The target is a bacterial plasmid maintenance system killer protein.

Target sequence: MEIEFADPDYDRLETDAGFTAGFSAPVVKAYRKRLQYIRAATDERDFYALKSLHFEKLKGDRDGEHSMRLNDQWRLILRLKKRSGGKLVVVVSIEDYH

Starting minibinder sequence: QKLIVAPGQSLFFFIADENGKQYEVDLELEGDNLVVTIEDEDGKVETFEIPLDPDETDAEVWTEAFFKAAKERGLTIARIIFFPIVVQ

Folding the sequences together gives this model.
């Protein structure tokens, strides 16, 4: 699937080995692995297939967003958009589970 | 030699055992050891090391070392769910 970024920092997190945006090295590594998986995916069914990703549609004030687990503390917030030729994933943020 | 892992990079993939339980596997060569990190679907993480040539860059060699060690540790791998494709 194609990926767009809501903030250029998240693009830089994937492409600049020295850039962390203040996240720990394990979080940045997990983020890059999730992007590799997203880029290889055909559609969002691939995200639901991996139980450890805890891929879910958010509700209430977060309607229209999805969560994908990075680890026990951090999650990746995504939006799925439709466009010509398939679905697009928008990377919104990396967020603490609390 | 199609799949090469550069120094300082890791190789990750997703597998399922004979019961359909899923794991994320991360392999990284650190000195003379391939460092294996396995996370199960409940978020439990296990780390161990496999002796490997520090100059080894062939992802198939890394993966074979992992499968052998996993079998010895009682993990029967039934399926590879995801494996990255890296051009030469």
């Amino acid at each position: 699937m194609e990926i767009e970024f809501a903030d250029p920092d998240y693009d830089r997190l994937e492409t600049d080995a020295g850039f962390t945006a203040g996240f720990s090295a394990p979080v940045v590594k997990a983020y890059r692995k999730r992007l590799q998986y997203i880029r290889a995916a055909t559609d969002e069914r691939d995200f639901y297939a991996l139980k450890s990703l805890h891929f879910e549609k958010l509700k209430g004030d977060r309607d229209g967003e999805h969560s994908m687990r990075l680890n026990d503390q951090w999650r990746l917030i995504l939006r799925l958009k439709k466009r010509s030729g398939g679905k697009l994933v928008v990377v919104v943020s990396i967020e603490d589970y609390h | 030699q199609k799949l090469i892992v550069a120094p300082g990079q890791s190789l990750f993939f997703f597998i399922a055992d004979e019961n359909g339980k899923q794991y994320e596997v991360d392999l990284e060569l650190e000195g003379d050891n391939l460092v294996v990190t396995i996370e199960d679907e409940d978020g439990k993480v296990e780390t161990f090391e496999i002796p490997l040539d520090p100059d080894e860059t062939d992802a198939e060699v890394w993966t074979e070392a992992f499968f052998k060690a996993a079998k010895e540790r009682g993990l029967t791998i039934a399926r590879i769910i995801f494996f990255p494709i890296v051009v030469q």

Every structure and every effect on binding described here is a computational prediction, not a measurement.

## Variant 1: positions 10, 41 and 81

The binder's mutations are serine 10 to aspartate, glutamate 41 to tyrosine and isoleucine 81 to methionine. The original residues meet target Lys29, Lys51 and Leu50, respectively. Due to these mutations, the predicted interaction is undermined, so the starting sequence remains the working design.

Asp10 forms a salt bridge with target Lys29 and Tyr41 reaches target His54, but binder Glu24 loses its bridge to target Lys33. That loss may outweigh the gains.

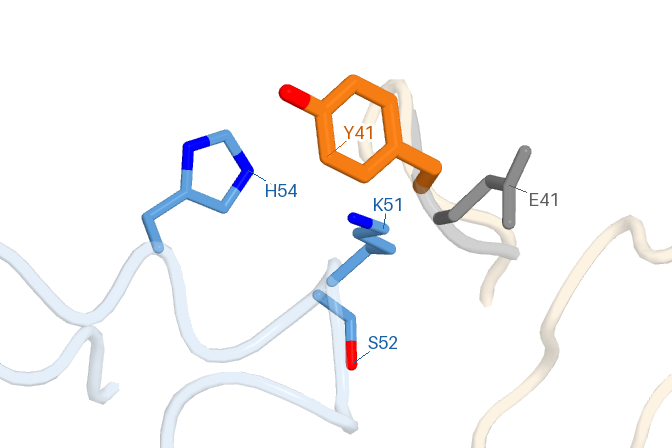
Glutamate 41 to tyrosine, with the old side chain gray, the new one orange, and target Lys51, Ser52 and His54 blue. Each close-up shows one of several predicted models, with close polar atoms joined by dashes; a bond that most other predictions lack is treated as absent in the text.

## Variant 2: position 14

In the binder's first strand, Phe14 rests against target Leu50. Mutating phenylalanine 14 to valine is predicted to impair binding.

Val14 still reaches that leucine, but binder Ser10, Phe12 and Glu24 lose contacts with target Lys29, Gln36 and Lys33, respectively. The smaller side chain may let the sheet settle differently.

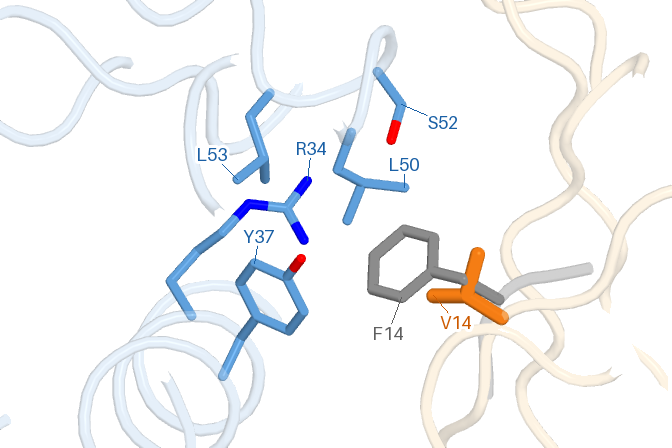
Phenylalanine 14 to valine, with target Arg34, Tyr37, Leu50, Ser52 and Leu53.

## Variant 3: position 10

Binder Ser10, also in the first strand, hydrogen-bonds to target Lys29. For the serine 10 to threonine variant, predicted affinity rises, and it becomes the working design.

Thr10 keeps the hydrogen bond and also packs against the lysine, plausibly through its extra methyl group. Binder Ile85 and Val87 gain contacts with target Gln36 and Lys33.

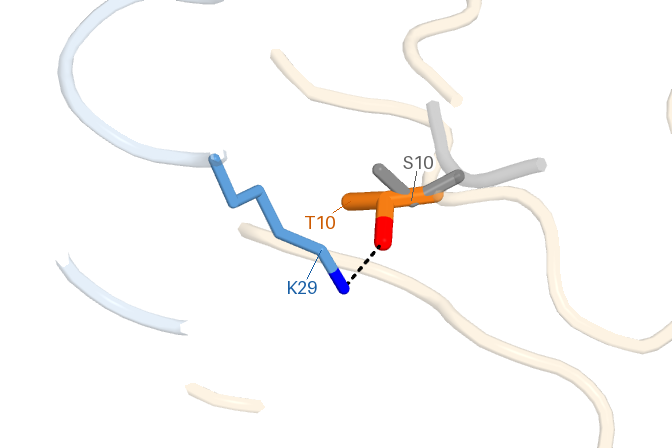
Serine 10 to threonine, beside target Lys29.

## Variant 4: positions 12, 41 and 82

This variant changes phenylalanine 12 to aspartate, glutamate 41 to methionine and phenylalanine 82 to methionine. On the target, the first ring covers Lys33 and Gln36, the glutamate pairs with Lys51, and the second ring covers Tyr37 and Ala40. With these mutations, the modelled interaction is severely undermined.

Asp12 bonds to target Lys33 and Tyr37, Met41 loses the salt bridge, and Met82 meets target Tyr37 and Leu50. The new polar bonds may not repay the cost of removing two rings and stripping water from a carboxylate.

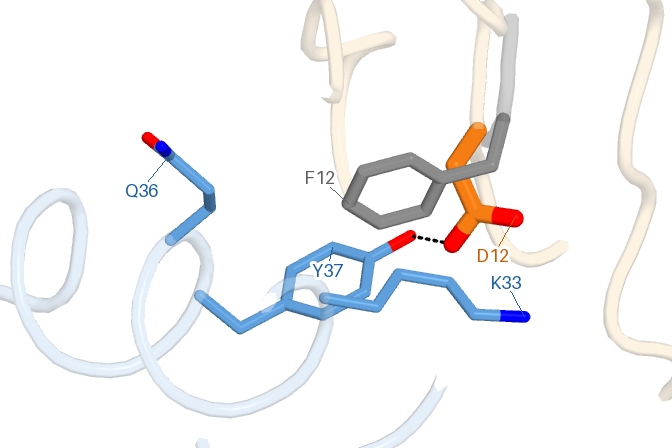
Phenylalanine 12 to aspartate, with target Lys33, Gln36 and Tyr37.

## Variant 5: positions 24, 28, 39 and 81

The mutations are glutamate 24 to glutamine, glutamate 28 to histidine, glutamate 39 to leucine and isoleucine 81 to threonine. The glutamates pair, in order, with target Lys33 and Arg34, with Lys29, and with Arg69, while the isoleucine touches target Leu50. The combination is expected to impair binding greatly.

No reliable bound arrangement emerges. Removing three negative charges opposite a positive surface is a plausible cause.

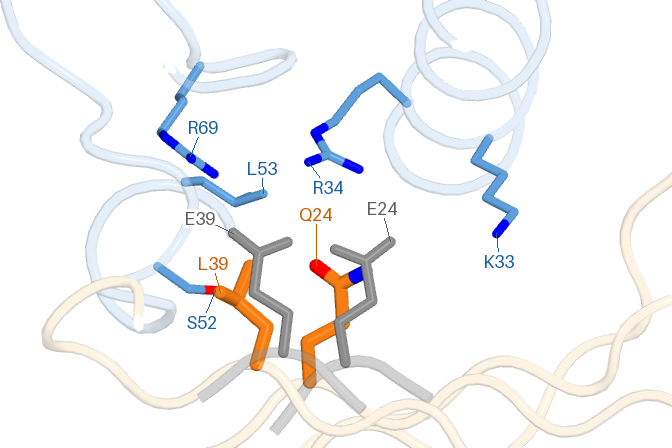
Glutamate 24 to glutamine and glutamate 39 to leucine, with target Lys33, Arg34 and Arg69.

## Variant 6: positions 28, 76 and 82

Next come glutamate 28 to tryptophan, threonine 76 to lysine and phenylalanine 82 to lysine. Glu28 pairs with target Lys29, Thr76 sits in a loop without lasting target contact, and Phe82 lies on target Tyr37 and Ala40. Computed affinity rises relative to the working design, and all three mutations are carried forward.

Lys82 keeps contact with target Tyr37 and adds a salt bridge to target Asp46, whereas Trp28 only grazes the target and Lys76 stays free. Lysine's hydrocarbon stem and charged tip may suit this spot, though the variant does not isolate their effect.

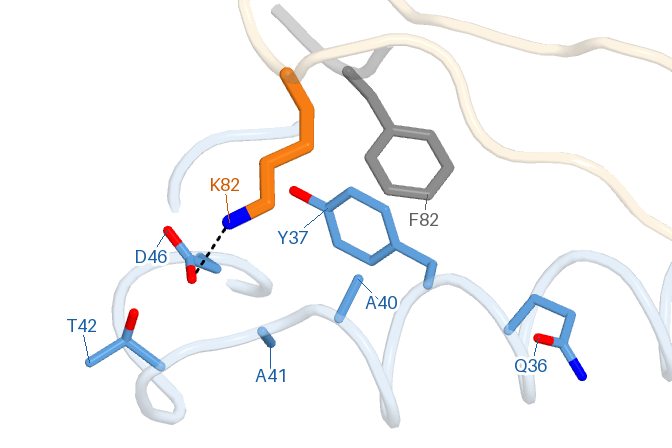
Phenylalanine 82 to lysine, with target Tyr37, Ala40 and Asp46.

## Variant 7: position 82

Changing lysine 82 to phenylalanine reverts only the fifth-strand residue that meets target Tyr37 and Asp46. Due to this reversal, the predicted interaction is weakened, and Lys82 stays.

The ring touches both target residues but cannot form a salt bridge, and binder Ile85 loses contact with target Tyr37. This suggests that the charge pair helps in this background.

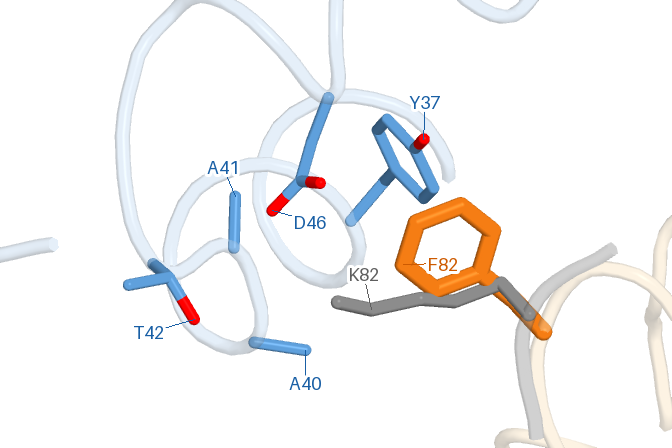
Lysine 82 to phenylalanine, with target Tyr37, Ala40 and Asp46.

## Variant 8: positions 12, 76 and 81

The mutations are phenylalanine 12 to tryptophan, lysine 76 to threonine and isoleucine 81 to glutamine. Phe12 lies against target Lys33 and Gln36, Lys76 has no steady partner, and Ile81 touches target Leu50. Together the changes are predicted to impair binding severely.

Trp12 meets target Lys33 and Tyr37, and binder Val87 leaves target Arg32 and Gln36. The larger ring may displace its neighbours, and polar Gln81 may be a poor partner for the leucine it still touches.

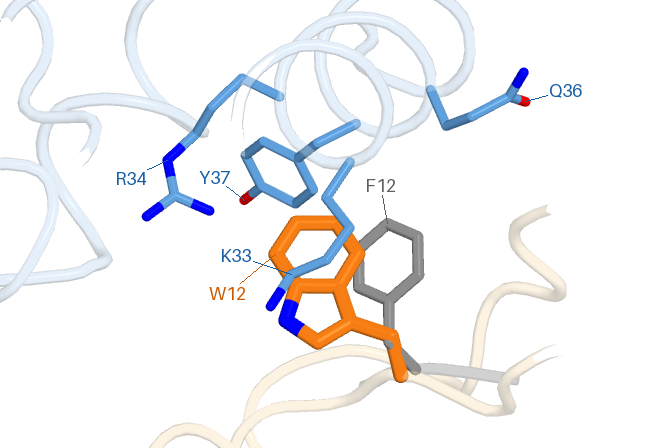
Phenylalanine 12 to tryptophan, with target Lys33, Arg34, Gln36 and Tyr37.

## Variant 9: positions 14, 22 and 81

This variant combines phenylalanine 14 to methionine, glutamine 22 to arginine and isoleucine 81 to threonine. Phe14 and Ile81 share target Leu50, while Gln22 hydrogen-bonds to the target backbone at Ala49 and Lys51. Predicted affinity falls sharply.

The binder cannot be placed with confidence, so contacts offer no explanation. Thinner hydrophobic cover and a positive charge near target Lys51 could both contribute.

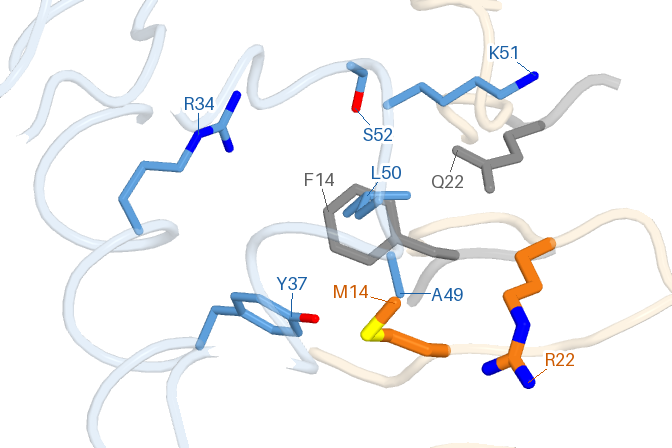
Phenylalanine 14 to methionine and glutamine 22 to arginine, with target Tyr37, Ala49, Leu50 and Lys51.

## Variant 10: positions 11, 22 and 86

The mutations are leucine 11 to phenylalanine, glutamine 22 to glutamate and valine 86 to leucine. Leu11 has no steady target contact, Gln22 bonds to the target backbone, and Val86 brushes target Gln36. Due to this set, the computed interaction is greatly undermined.

Glu22 hydrogen-bonds to target Lys51 and Ser52, while binder Phe12, Phe14 and Ile85 lose packing at target Gln36 or Tyr37. The bulkier residues at 11 and 86 gain no contacts, but might distort the sheet.

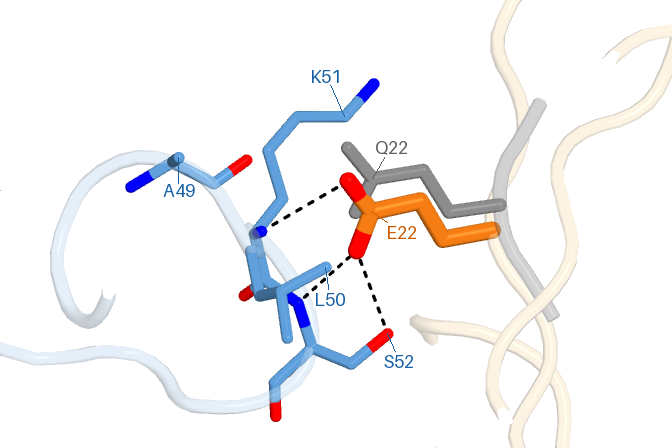
Glutamine 22 to glutamate, with target Ala49, Leu50, Lys51 and Ser52.

## Variant 11: positions 81, 82, 83 and 85

Here the changes are isoleucine 81 to leucine, lysine 82 to phenylalanine, phenylalanine 83 to arginine and isoleucine 85 to glutamine. Ile81 touches target Leu50, Lys82 meets target Tyr37 and Asp46, Phe83 has no steady partner, and Ile85 covers target Gln36 and Tyr37. The set is predicted to improve binding, and all four mutations enter the working design.

Leu81 keeps target Leu50, Phe82 lies on target Tyr37 and Ala40, and Arg83 and Gln85 make little or no contact. Binder Val86 gains a backbone hydrogen bond with target Gln36. Since Phe82 alone is unfavourable, the gain likely comes from the other mutations or from the segment settling as a whole.

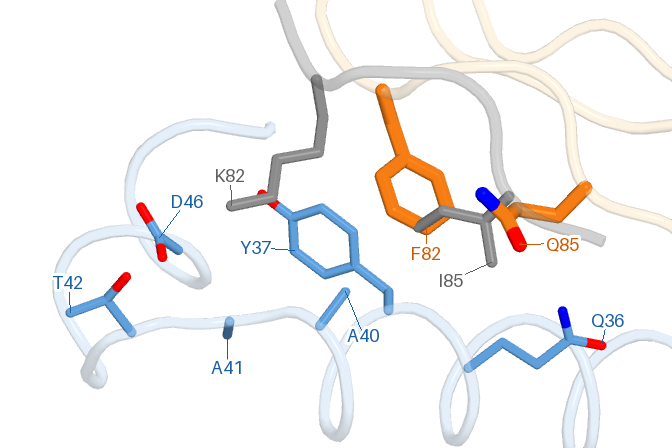
Lysine 82 to phenylalanine and isoleucine 85 to glutamine, with target Gln36, Tyr37, Ala40 and Asp46.

## Variant 12: positions 10, 28, 39 and 82

The mutations are threonine 10 to valine, tryptophan 28 to glutamate, glutamate 39 to aspartate and phenylalanine 82 to tyrosine. Thr10 and, marginally, Trp28 touch target Lys29, Glu39 pairs with target Arg69, and Phe82 covers target Tyr37 and Ala40. Expected affinity falls far below that of the working design.

Glu28 now bridges to target Lys29 while binder Asp26 stops doing so. Tyr82 loses target Ala40, and binder Glu41 loses its bridge to target Lys51. These losses may add up, but no single mutation can be blamed.

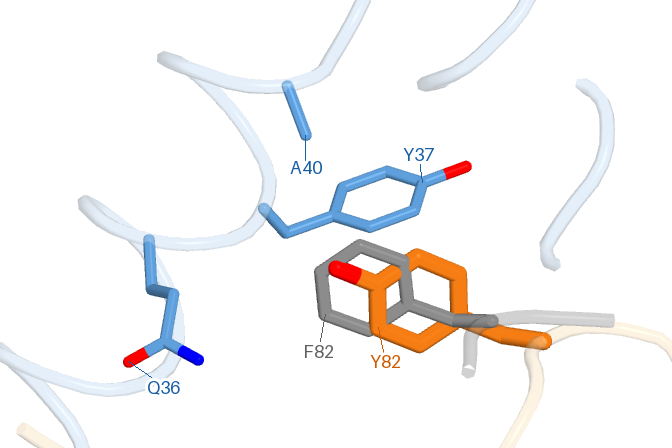
Phenylalanine 82 to tyrosine, with target Gln36, Tyr37 and Ala40.

## Variant 13: positions 14, 22 and 26

This variant changes phenylalanine 14 to leucine, glutamine 22 to methionine and aspartate 26 to glutamate. Phe14 touches target Leu50, Gln22 bonds to the nearby target backbone, and Asp26 pairs with target Lys29 and Lys33. With these mutations, the predicted interaction is badly undermined.

There is no trustworthy pose to inspect. Loss of the ring at 14 would fit the valine result, though the longer acid at 26 may also matter.

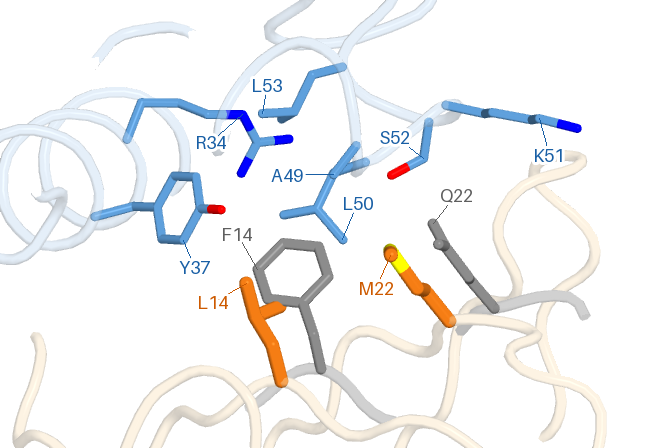
Glutamine 22 to methionine and phenylalanine 14 to leucine, with target Tyr37, Ala49, Leu50 and Lys51.

## Variant 14: position 85

In the binder's sixth strand, Gln85 only grazes target Gln36. Mutating glutamine 85 to asparagine is expected to make little difference to binding, and Gln85 stays.

Asn85 hydrogen-bonds to target Gln36. Such a bond may simply replace one to water, giving little net gain.

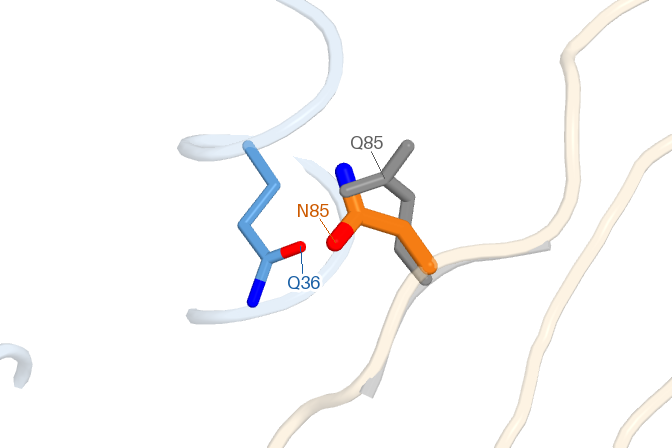
Glutamine 85 to asparagine, beside target Gln36.

## Variant 15: a ring at position 22

In the binder's second strand, Gln22 bonds to the backbone of target Ala49 and Lys51. For the glutamine 22 to phenylalanine variant, predicted affinity stays about level, and the working design is unchanged.

Phe22 lies against target Leu50 and Lys51. Either packing compensates for the lost hydrogen bonds, or those bonds are worth little.

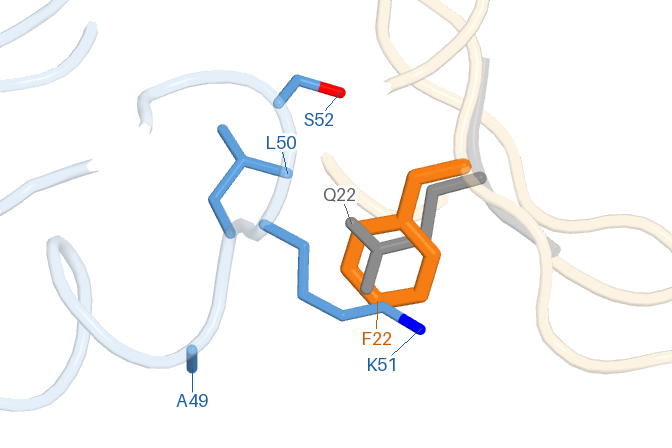
Glutamine 22 to phenylalanine, with target Ala49, Leu50, Lys51 and Ser52.

## Variant 16: a methyl at position 22

Changing glutamine 22 to alanine removes the same amide, along with most of the side chain that rests on target Lys51. The modelled interaction is essentially undisturbed, and Gln22 stays.

Ala22 merely brushes target Leu50 and Ser52. With both a ring and a methyl tolerated, the glutamine's hydrogen bonds appear dispensable.

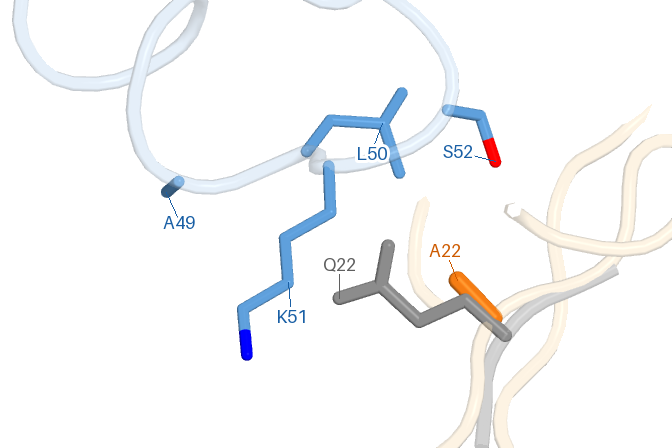
Glutamine 22 to alanine, with target Ala49, Leu50, Lys51 and Ser52.

## Variant 17: positions 12, 24, 39 and 87

The mutations are phenylalanine 12 to arginine, glutamate 24 to serine, glutamate 39 to glutamine and valine 87 to isoleucine. Phe12 and Val87 pack around target Lys33, Glu24 pairs with target Lys33 and Arg34, and Glu39 pairs with target Arg69. The combination is predicted to impair binding severely.

No dependable complex emerges. Removing two acids and adding an arginine plausibly spoils the charge match with this basic surface.

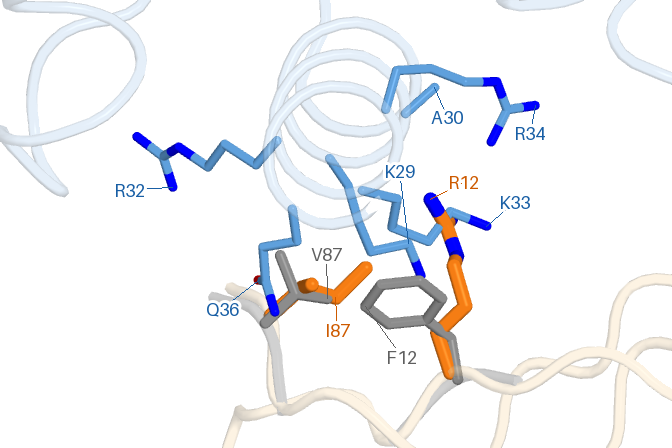
Valine 87 to isoleucine and phenylalanine 12 to arginine, laid onto the working design's pose, with target Lys29, Arg32, Lys33 and Gln36.

## What the target wants

The best design overall is variant 11, predicted to bind far better than the start. It differs by Thr10, Trp28, Lys76, Leu81, Arg83 and Gln85.

Final sequence: QKLIVAPGQTLFFFIADENGKQYEVDLWLEGDNLVVTIEDEDGKVETFEIPLDPDETDAEVWTEAFFKAAKERGLKIARILFRPQVVQ

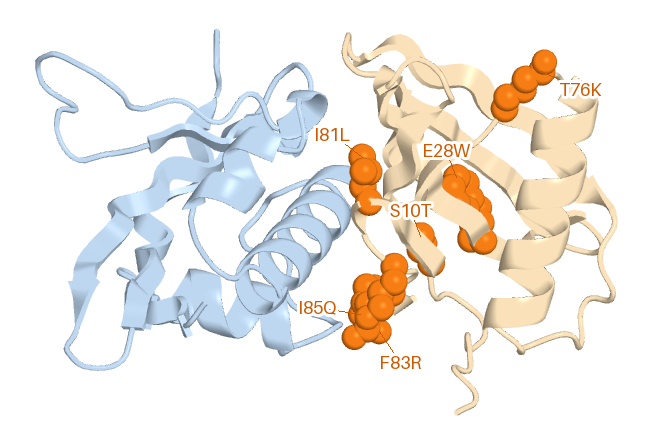
The final complex, with the target pale blue, the binder pale orange, and side chains that differ from the start as orange spheres.

The predictions favor an acidic binder face, with Glu24, Asp26, Glu39 and Glu41 meeting target Lys29, Lys33, Arg34, Lys51 and Arg69. They also favor hydrophobic packing: Phe12 and Val87 against target Lys33, and Phe14 and Leu81 against target Leu50. Single mutations support threonine over serine at binder position 10 and phenylalanine over valine at 14. Position 82 suits a side chain that packs against target Tyr37: lysine wins the direct comparison, although the best design carries phenylalanine amid altered neighbours.

Binder positions 22 and 85 tolerate the single changes tried. The predictions disfavor replacing Phe12 or Phe14, placing a polar residue at 81, and removing several acids at once, though most of that evidence comes from combined mutations.